Computed effects of substitutions in a 64-residue minibinder against an RNA 2',3'-cyclic phosphodiesterase

The target was RNA 2',3'-cyclic phosphodiesterase from Alkalibacillus, a member of the 2H family of enzymes, named for two conserved histidine motifs. The sequence used may be one domain of the protein.

Target sequence: MGHYFIGIKIPTDICQGLLKWQEAVQPYVSYRQWVHVQDFHITLKFLGPVSDQQVSKLIEQLNDLMFVKRFESTITGVSFFGQRKQPRVLFAKLDHLNELHQLKTEIESTCASLGFEEESRPFKPHITLAKKWKNPKKHLEQDLNNEIQPILETIQMTEFHLFKIDPKTQPKYEIIKTFHFTETGED

The site on the target combined several kinds of surface. Basic residues R88, R121, K124, K131, K132, K168 and K172 gave it much positive charge, and E117, E118 and E119 formed an acidic patch. Nonpolar surface came from F46, F81, P122, I165 and P167, while H41, T43, H126 and T128 added polar groups.

The binder was a minibinder with three helices and a long loop between the first and second.

Starting binder sequence: MTAAEARQRARDLARQMEEEAAALASSSVPPFNYQDGDGSYDGLKRFVENPTPETTEYYAEVLQ

Modelled complex:
């Protein structure tokens, strides 16, 4: 029995931009954990522990989401969860979220049919960059959006993944299965 | 870390997420379920309420 989540891996060229953002903001923040460049993703649903039998059933049912069309999104800057002076999570923001919310709804319905609990609160898509503020004497004083260069490339959302989590490794997240969105015939 | 320490850190993190959500509830932005590749608010609550040896080992690593 392992731990899993469903998510979208960020394309490699955009990951290089996010790595540069992590580097640019370092003087102004203090985090214990920085997301590895190969681990940037959007989490759609954290599943927790899943048996091997349930993994197989989940993969079968997720394959049935083949009707979801490809879409695009863009990264628009950084924001935070938690206290203003020592935010718990630093993340990259996304726009064009309607398709992500639609995909989340389909994933929730599929997972519920397999006995996974529906989430108790609304979905807020994001790309975590760092978490767990470290130095209790340091405060965030700068607008970090002034310290980063814009990422101008769009994210082409062509697939989502089932990930297995190994918290003892870097990178931590292994793609177990990829699920491709349908094409319009143009790709 | 010990099982008791992992469970306590999970309680503290869940409380932090509750406080974050409560602060947002005074605005027009609804509270949300924080989640990433390592966990979620709902997953932390399940662990705190019904720990297993498997989830204890997982959170002992994730929450160090």
């Amino acid at each position: 029995m392992g731990h899993y989540f469903i998510g979208i891996k960020i394309p490699t060229d955009i990951c290089q931009g996010l790595l540069k953002w992590q580097e640019a903001v370092q003087p102004y923040v203090s985090y214990r954990q920085w997301v590895h460049v190969q681990d940037f993703h959007i989490t759609l649903k954290f599943l927790g522990p899943v048996s091997d039998q349930q993994v197989s059933k989940l993969i079968e049912q997720l394959n049935d989401l083949m009707f979801v069309k490809r879409f695009e999104s863009t990264i628009t800057g950084v924001s935070f969860f938690g206290q203003r002076k020592q935010p718990r999570v630093l993340f990259a923001k996304l726009d064009h979220l309607n398709e992500l919310h639609q995909l989340k709804t389909e994933i929730e319905s599929t997972c519920a049919s397999l006995g996974f609990e529906e989430e108790s609160r609304p979905f807020k898509p994001h790309i975590t960059l760092a978490k767990k503020w470290k130095n209790p004497k340091k405060h965030l004083e700068q607008d970090l959006n002034n310290e980063i260069q814009p990422i101008l490339e769009t994210i082409q959302m062509t697939e989502f993944h089932l990930f297995k989590i190994d918290p003892k490794t870097q990178p931590k997240y292994e793609i177990i299965k990829t699920f491709h969105f349908t094409e319009t015939g143009e790709d | 870390m010990t099982a008791a320490e992992a469970r306590q850190r999970a309680r503290d993190l869940a409380r932090q997420m509750e406080e974050e959500a409560a602060a947002l509830a005074s605005s027009s932005v609804p509270p949300f379920n924080y989640q990433d590749g390592d966990g979620s608010y709902d997953g932390l609550k399940r662990f705190v309420e019904n720990p297993t040896p498997e989830t204890t080992e997982y959170y002992a690593e994730v929450l160090q």

In the starting design, helix 1 placed L13, M17 and E20 against the target's R88, with E20 also forming a salt bridge to it. The loop from P30 to S40 covered the centre of the site, where D36 and D38 paired with target lysines. In helix 2, R46 formed a salt bridge with the target's E117, and in helix 3, Y58 lay against H3, I165 and P167. All structures and all effects on binding described here were computed; none was measured.

The first variant carried F32->M, in the loop after helix 1. It was predicted to bind about as tightly as the starting design, which remained the incumbent. F32 had packed against the target's F81 and K124; M32 kept only the F81 contact, and Q35 of the binder lost its hydrogen bond to the target's E119. Methionine is also nonpolar, which probably let it stand in for phenylalanine against F81.

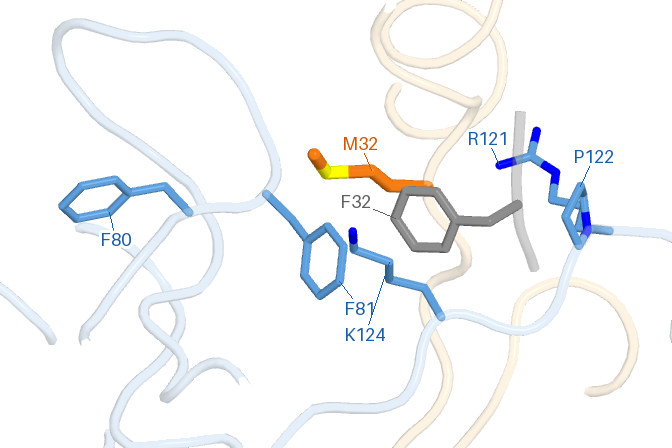
F32->M in close-up, with the old side chain gray, the new one orange and target residues including F81, P122 and K124 blue. In every panel, a dashed line is a polar contact in that particular model; the description keeps to bonds found in a majority of the models.

The variant M17->R + F32->K + Y34->F + L63->F was predicted to bind far more weakly than the incumbent, which was kept. In the incumbent, M17 lay on the target's R88, F32 on F81 and K124, and Y34 on F81, V89 and H126, while L63 made only slight contact with K132. The model did not settle on a placement for the variant, so its new contacts cannot be described. Putting positive charge at positions 17 and 32, near R88 and K124, may have contributed, but the four effects were not separated.

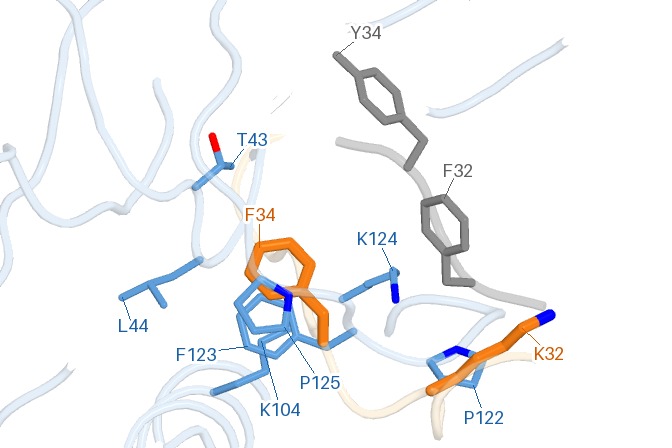
Y34->F and F32->K, with the variant laid onto the earlier design's pose, near the target's T43, P122, F123 and K124.

F32->P returned to the same loop position, and its predicted binding was essentially unchanged, so the incumbent stood. P32 still packed against the target's F81 and K124. Elsewhere, Y34 lost its contact with H126 and Q35 its hydrogen bond to E119. With methionine and proline both tolerated, a nonpolar side chain of either shape seems sufficient here.

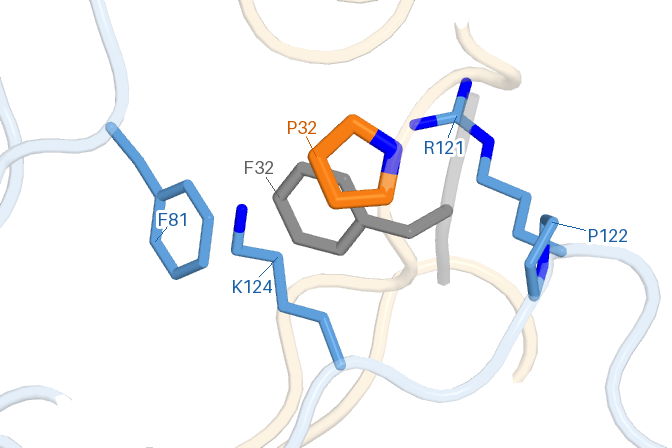
F32->P in close-up, with the target's F81, R121, P122 and K124.

G39->Q, near the end of the loop, outperformed the incumbent in silico by a wide margin and was carried forward. G39 had only grazed the target's F46; Q39 lightly touched F46, R88 and K131. D36 gained a hydrogen bond to T128, and the bond from D38 to Y173 now came from D38's backbone instead of its side chain. V62 lost a backbone hydrogen bond to K132. A longer polar side chain may suit this mixed surface, but such light contacts do not fully explain so large a gain.

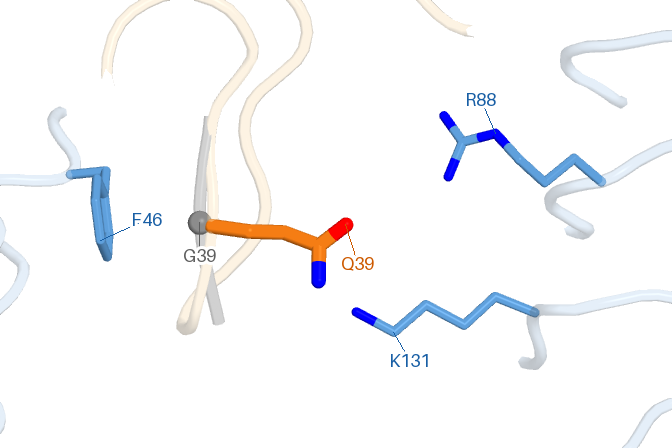
G39->Q in close-up, with the target's F46, R88 and K131.

On the Q39 background, R46->E in helix 2 was predicted to bind far more weakly, and the incumbent was retained. R46 had formed a salt bridge with the target's E117, whereas E46 made no lasting contact. New salt bridges from D42 to R121 and from E57 to K168 did not offset the change. The likely reason is charge: an acid at position 46 faces an acid on the target.

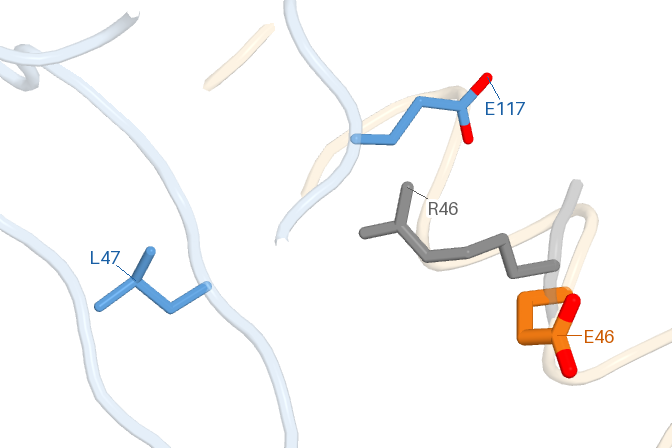
R46->E in close-up, with the target's L47 and E117.

The variant P31->E + N33->G + Q39->I + Y58->F underperformed the incumbent by a large margin in silico and was not adopted. E31 exchanged packing on the target's R121 for a hydrogen bond to S79 and contact with F81. G33 lacked the side chain that had bonded to E119, and I39 kept only a light touch on F46. F58 still packed against H3, I165 and P167. Removing the polar side chain at position 33 probably cost something, though the combination does not show how much.

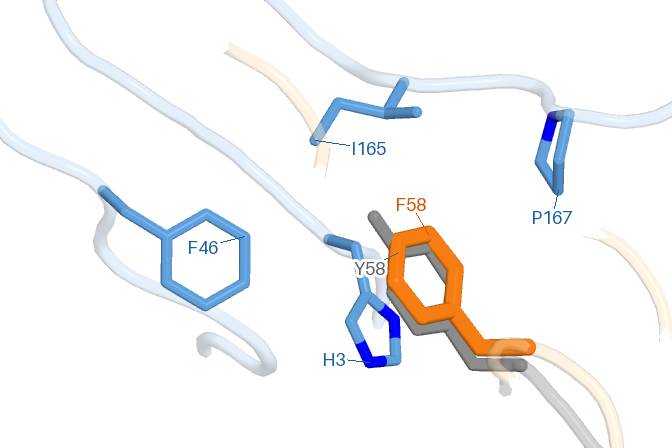
Y58->F in close-up, from the variant that also carried P31->E, N33->G and Q39->I, with the target's H3, F46, I165 and P167.

Y58->F was then tested alone. Predicted binding was again far weaker, and Y58 stayed in the incumbent. F58 packed against the same three target residues, H3, I165 and P167, as tyrosine had. The recorded losses lay in helix 1, where E20 and L24 no longer packed on F81 and E20 no longer packed on R88. The contacts at position 58 itself do not explain the result.

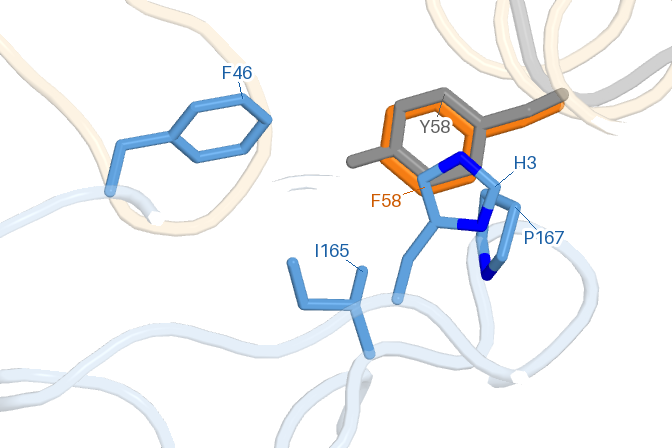
Y58->F as a single substitution, with the target's H3, F46, I165 and P167.

E20->Y + P31->R + F32->A + Y41->F was predicted to bind far more weakly, leaving the incumbent in place. E20 had packed on the target's F81, G82 and R88 and formed a salt bridge with R88; Y20 only brushed R88. R31 lost the packing of P31 on R121, while A32 and F41 kept the contacts of the residues they replaced. Loss of the negative charge opposite R88 is a plausible contributor, but it was not isolated.

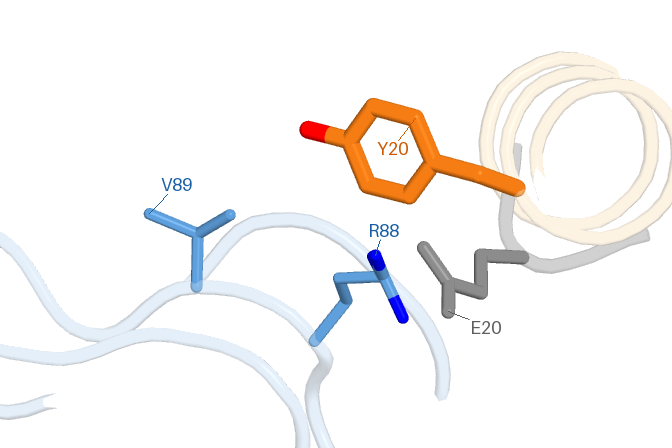
E20->Y, with the old binder laid onto the new pose, near the target's R88 and V89.

For R11->E + P30->S + Q35->S + Q39->I, predicted binding was far weaker than the incumbent's, and none of the four was kept. Position 11 made no steady contact with the target before or after. S30 lost the packing of P30 on P122. S35 still touched T43 and kept its backbone hydrogen bond to H126, but the side-chain bonds of Q35 to the backbone of F46 and to E119 were gone. Serine is shorter than glutamine, which may explain those losses.

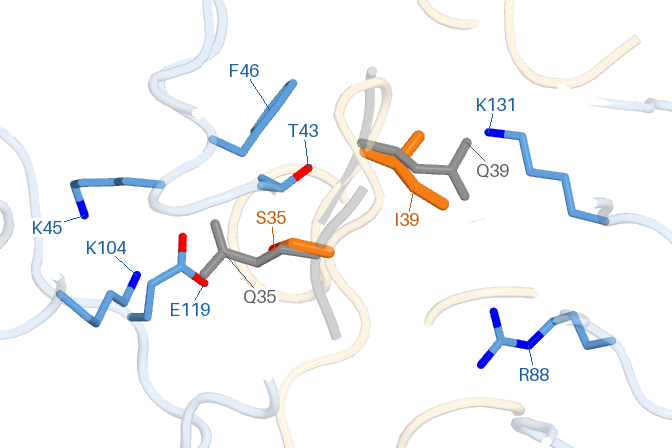
Q35->S and Q39->I in close-up, with target residues including T43, F46, E119 and K131.

The variant L13->F + G37->Y + V62->E + L63->Y also fell far below the incumbent in silico, and the incumbent was unchanged. L13 had packed on the target's R88 and V62 on P167, while the backbone of G37 had bonded to H41 and T43. No reliable placement was obtained for the variant. A large side chain in place of G37 may have been hard to fit, but no single substitution can be blamed.

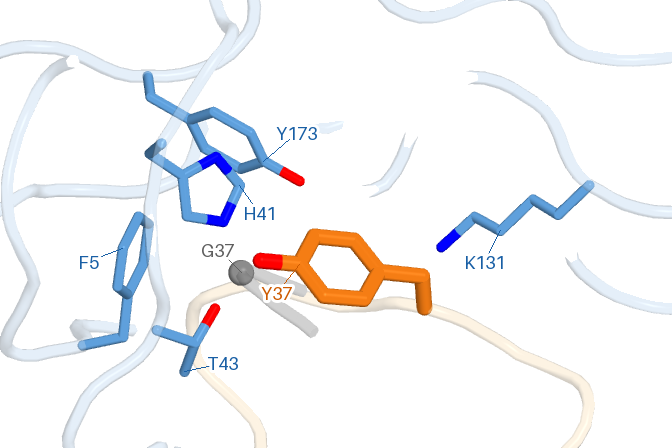
G37->Y, with the variant laid onto the earlier design's pose, near the target's F5, H41, T43, K131 and Y173.

L24->M + F32->H + E54->L + E61->Q was predicted to bind far more weakly, so the incumbent was kept. Before the change, L24 packed on the target's F81, F32 on F81 and K124, E54 on M1 and H3, and E61 on P167 and K168. The variant's pose was too uncertain to read. Losing the negative charge of E61 beside K168 could have hurt, though this remains one possibility among four changes.

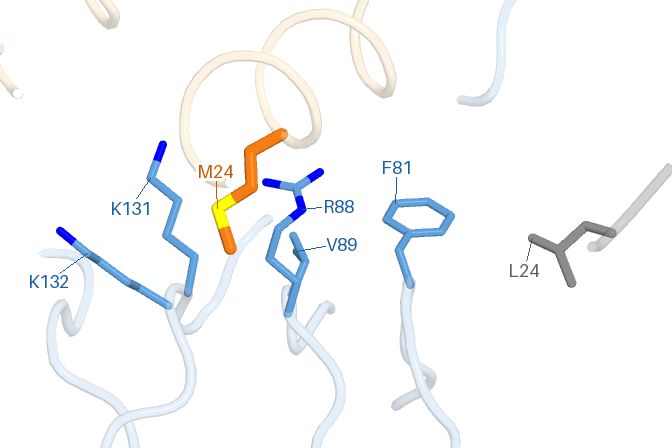
L24->M, with the variant laid onto the earlier design's pose, near the target's F81, R88, V89, K131 and K132.

E18->V + F32->Q + Q35->I + Y41->V likewise underperformed by a large margin in silico, and the incumbent held. V18 could not maintain the salt bridge of E18 with the target's R121. I35 packed on R121 but lost every previous contact of Q35, including those with T43, F46, E119 and H126. Q32 kept F81 but not K124, and V41 still packed on R121. The loss of charge and polar bonding is a reasonable, though shared, explanation.

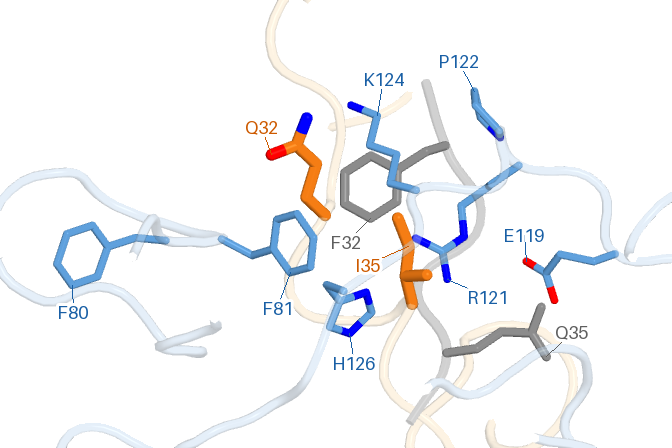
Q35->I and F32->Q in close-up, with target residues including F81, E119, R121 and H126.

With S40->M, at the end of the loop, predicted binding was far weaker, and S40 was retained. S40 had packed on the target's F46; M40 made no steady contact, and the whole pose shifted. Q39 gained packing and a hydrogen bond at T43 and another bond to E119, while E20 and L24 lost F81 and P30 lost P122. The greater size of methionine may not be accommodated at this position.

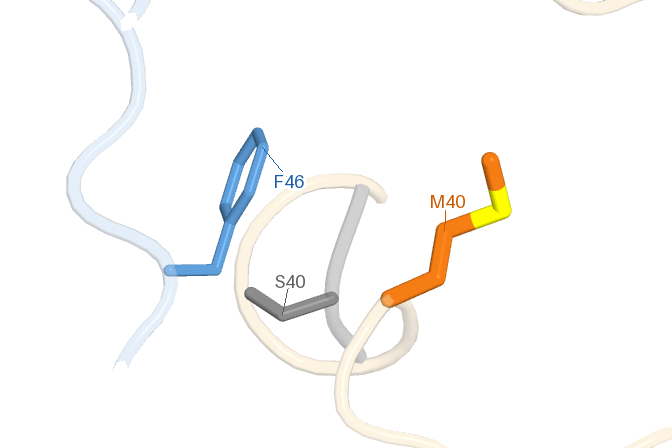
S40->M in close-up, with the target's F46.

Y34->L + D42->R + E54->T + Y58->F was predicted to bind far more weakly than the incumbent, which again stood. L34 kept F81 but lost V89 and H126, and T54 made only light contact with M1, H3 and P49. R42 formed salt bridges with the target's E117 and E119, as its charge would favor. Those new pairs did not rescue the combination, and the contacts do not show which substitution was most costly.

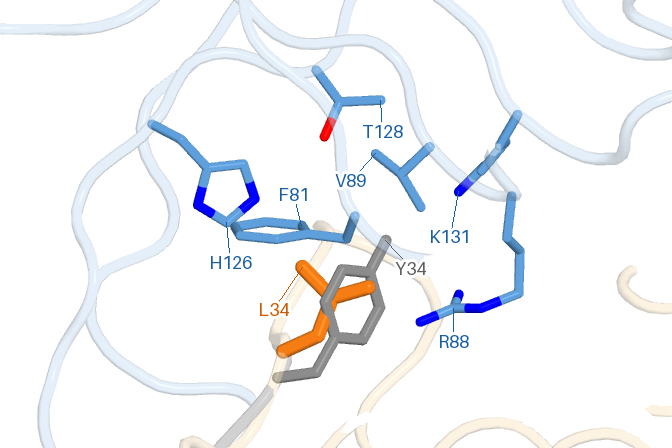
Y34->L in close-up, with target residues including F81, R88, V89 and H126.

Q35->S was next examined alone, and it was predicted to bind far more weakly, so Q35 remained. The backbone hydrogen bond to the target's H126 survived. Packing on T43 and the side-chain bonds to the backbone of F46 and to E119 disappeared, as did contacts of E20 and L24 in helix 1. The shorter serine side chain probably accounts for the local losses.

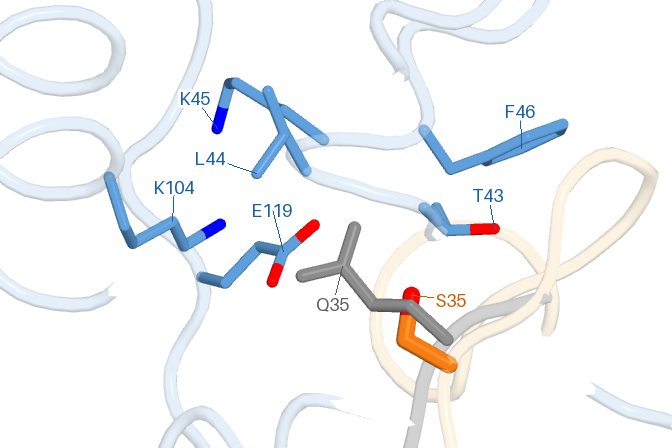
Q35->S as a single substitution, with target residues including T43, F46, K104 and E119.

S28->G + Y34->D + Q35->S + Y58->F was predicted to bind more tightly than the incumbent and replaced it. Position 28 touched nothing on the target in either design. D34 kept packing on F81 and gained a salt bridge with R88, while losing V89 and H126. S35 and F58 had the same direct contacts as in their single-substitution variants. Since each of those two had been unfavorable alone, the new charge pair at D34 is a plausible source of the gain, but neither it nor S28->G was tested separately.

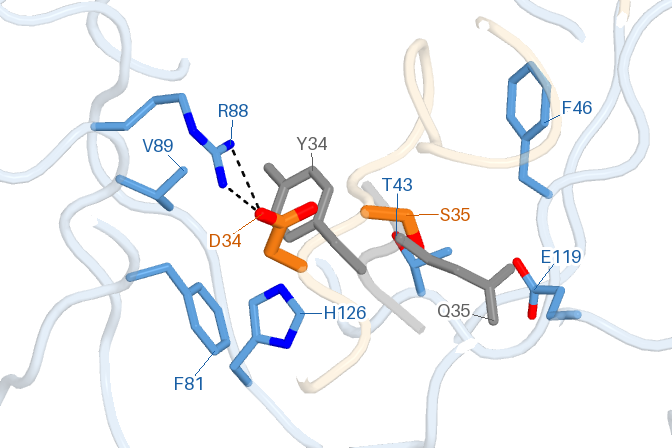
Q35->S and Y34->D in close-up, with target residues including F81, R88, E119 and H126.

Against this new incumbent, E20->D + E54->Y + F58->M + E61->R was predicted to bind far more weakly and was not carried forward. D20 kept the salt bridge with the target's R88, and M58 kept H3, I165 and P167. Y54 even widened its contact from M1 to include G2, H3 and P49. R61, however, brought positive charge close to K168, a likely but unisolated penalty.

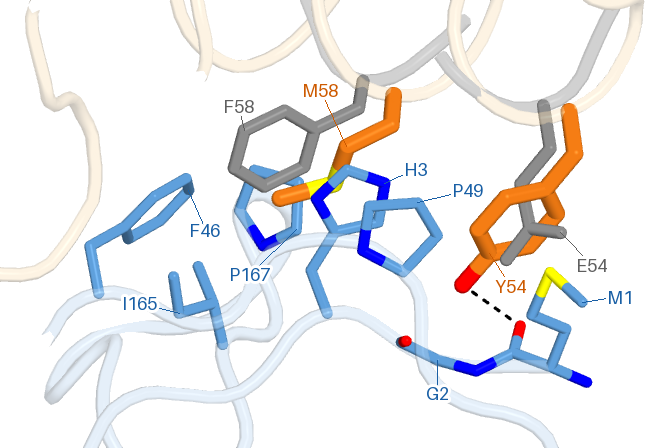
F58->M and E54->Y in close-up, with target residues including M1, H3, P49, I165 and P167.

E20->W + R46->Q + E54->D + E61->A also showed far weaker predicted binding, and the incumbent was kept. W20 stayed on the target's G82 but lost the salt bridge with R88, and Q46 lost the one with E117. D54 bonded to the backbone of M1, A61 still packed on P167 and K168, and the pose shifted. Two lost charge pairs offer a reasonable explanation, without showing which mattered more.

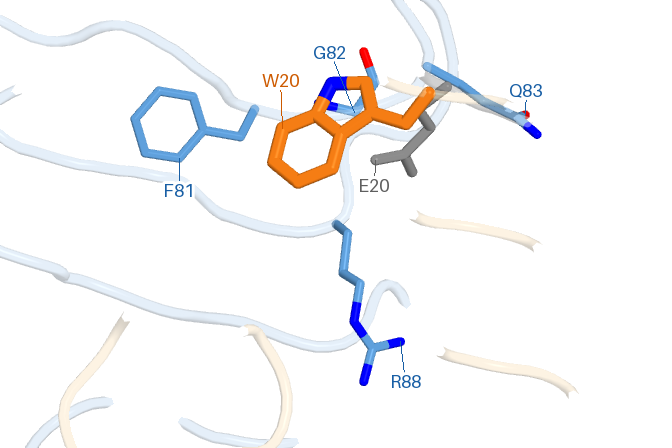
E20->W in close-up, with the target's F81, G82, Q83 and R88.

The best design overall was therefore the variant combining G39->Q with S28->G, Y34->D, Q35->S and Y58->F. It was predicted to bind far more tightly than the starting design, with a confidently modelled interface.

Final binder sequence: MTAAEARQRARDLARQMEEEAAALASSGVPPFNDSDGDQSYDGLKRFVENPTPETTEFYAEVLQ

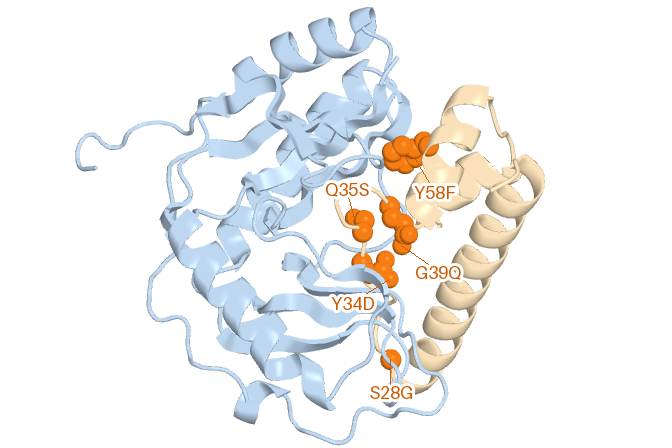
The whole final complex, with the target pale blue, the binder pale orange and the side chains that differ from the start shown as orange spheres.

Taken together, the predictions favor a binder that matches this target's charges. Near the target's R88, they favor acids at positions 20 and 34, though both positions were changed only in combinations. D36 and D38 supply negative charge to K131, and D38 also reaches K172; neither was varied. At position 46, a basic residue facing E117 is the best-supported choice, since glutamate alone was very unfavorable. E61 suits the surface near K168, where arginine, glutamine and alanine appeared only in unfavorable combinations.

The loop also needs attention to size and polarity. Position 39 favored glutamine over glycine, and isoleucine there appeared only in losing combinations. Position 40 favored small serine over methionine. Position 32 accepted phenylalanine, methionine or proline equally well in the starting background, so it seems to need only a nonpolar side chain. In helix 3, position 58 calls for a nonpolar surface against H3, I165 and P167.

Context matters as well: Q35->S and Y58->F were each unfavorable alone, yet both belong to the best design. The predictions thus advise against placing like charges together, enlarging S40 or giving up established salt bridges, and against assuming that a substitution will behave the same way in every background.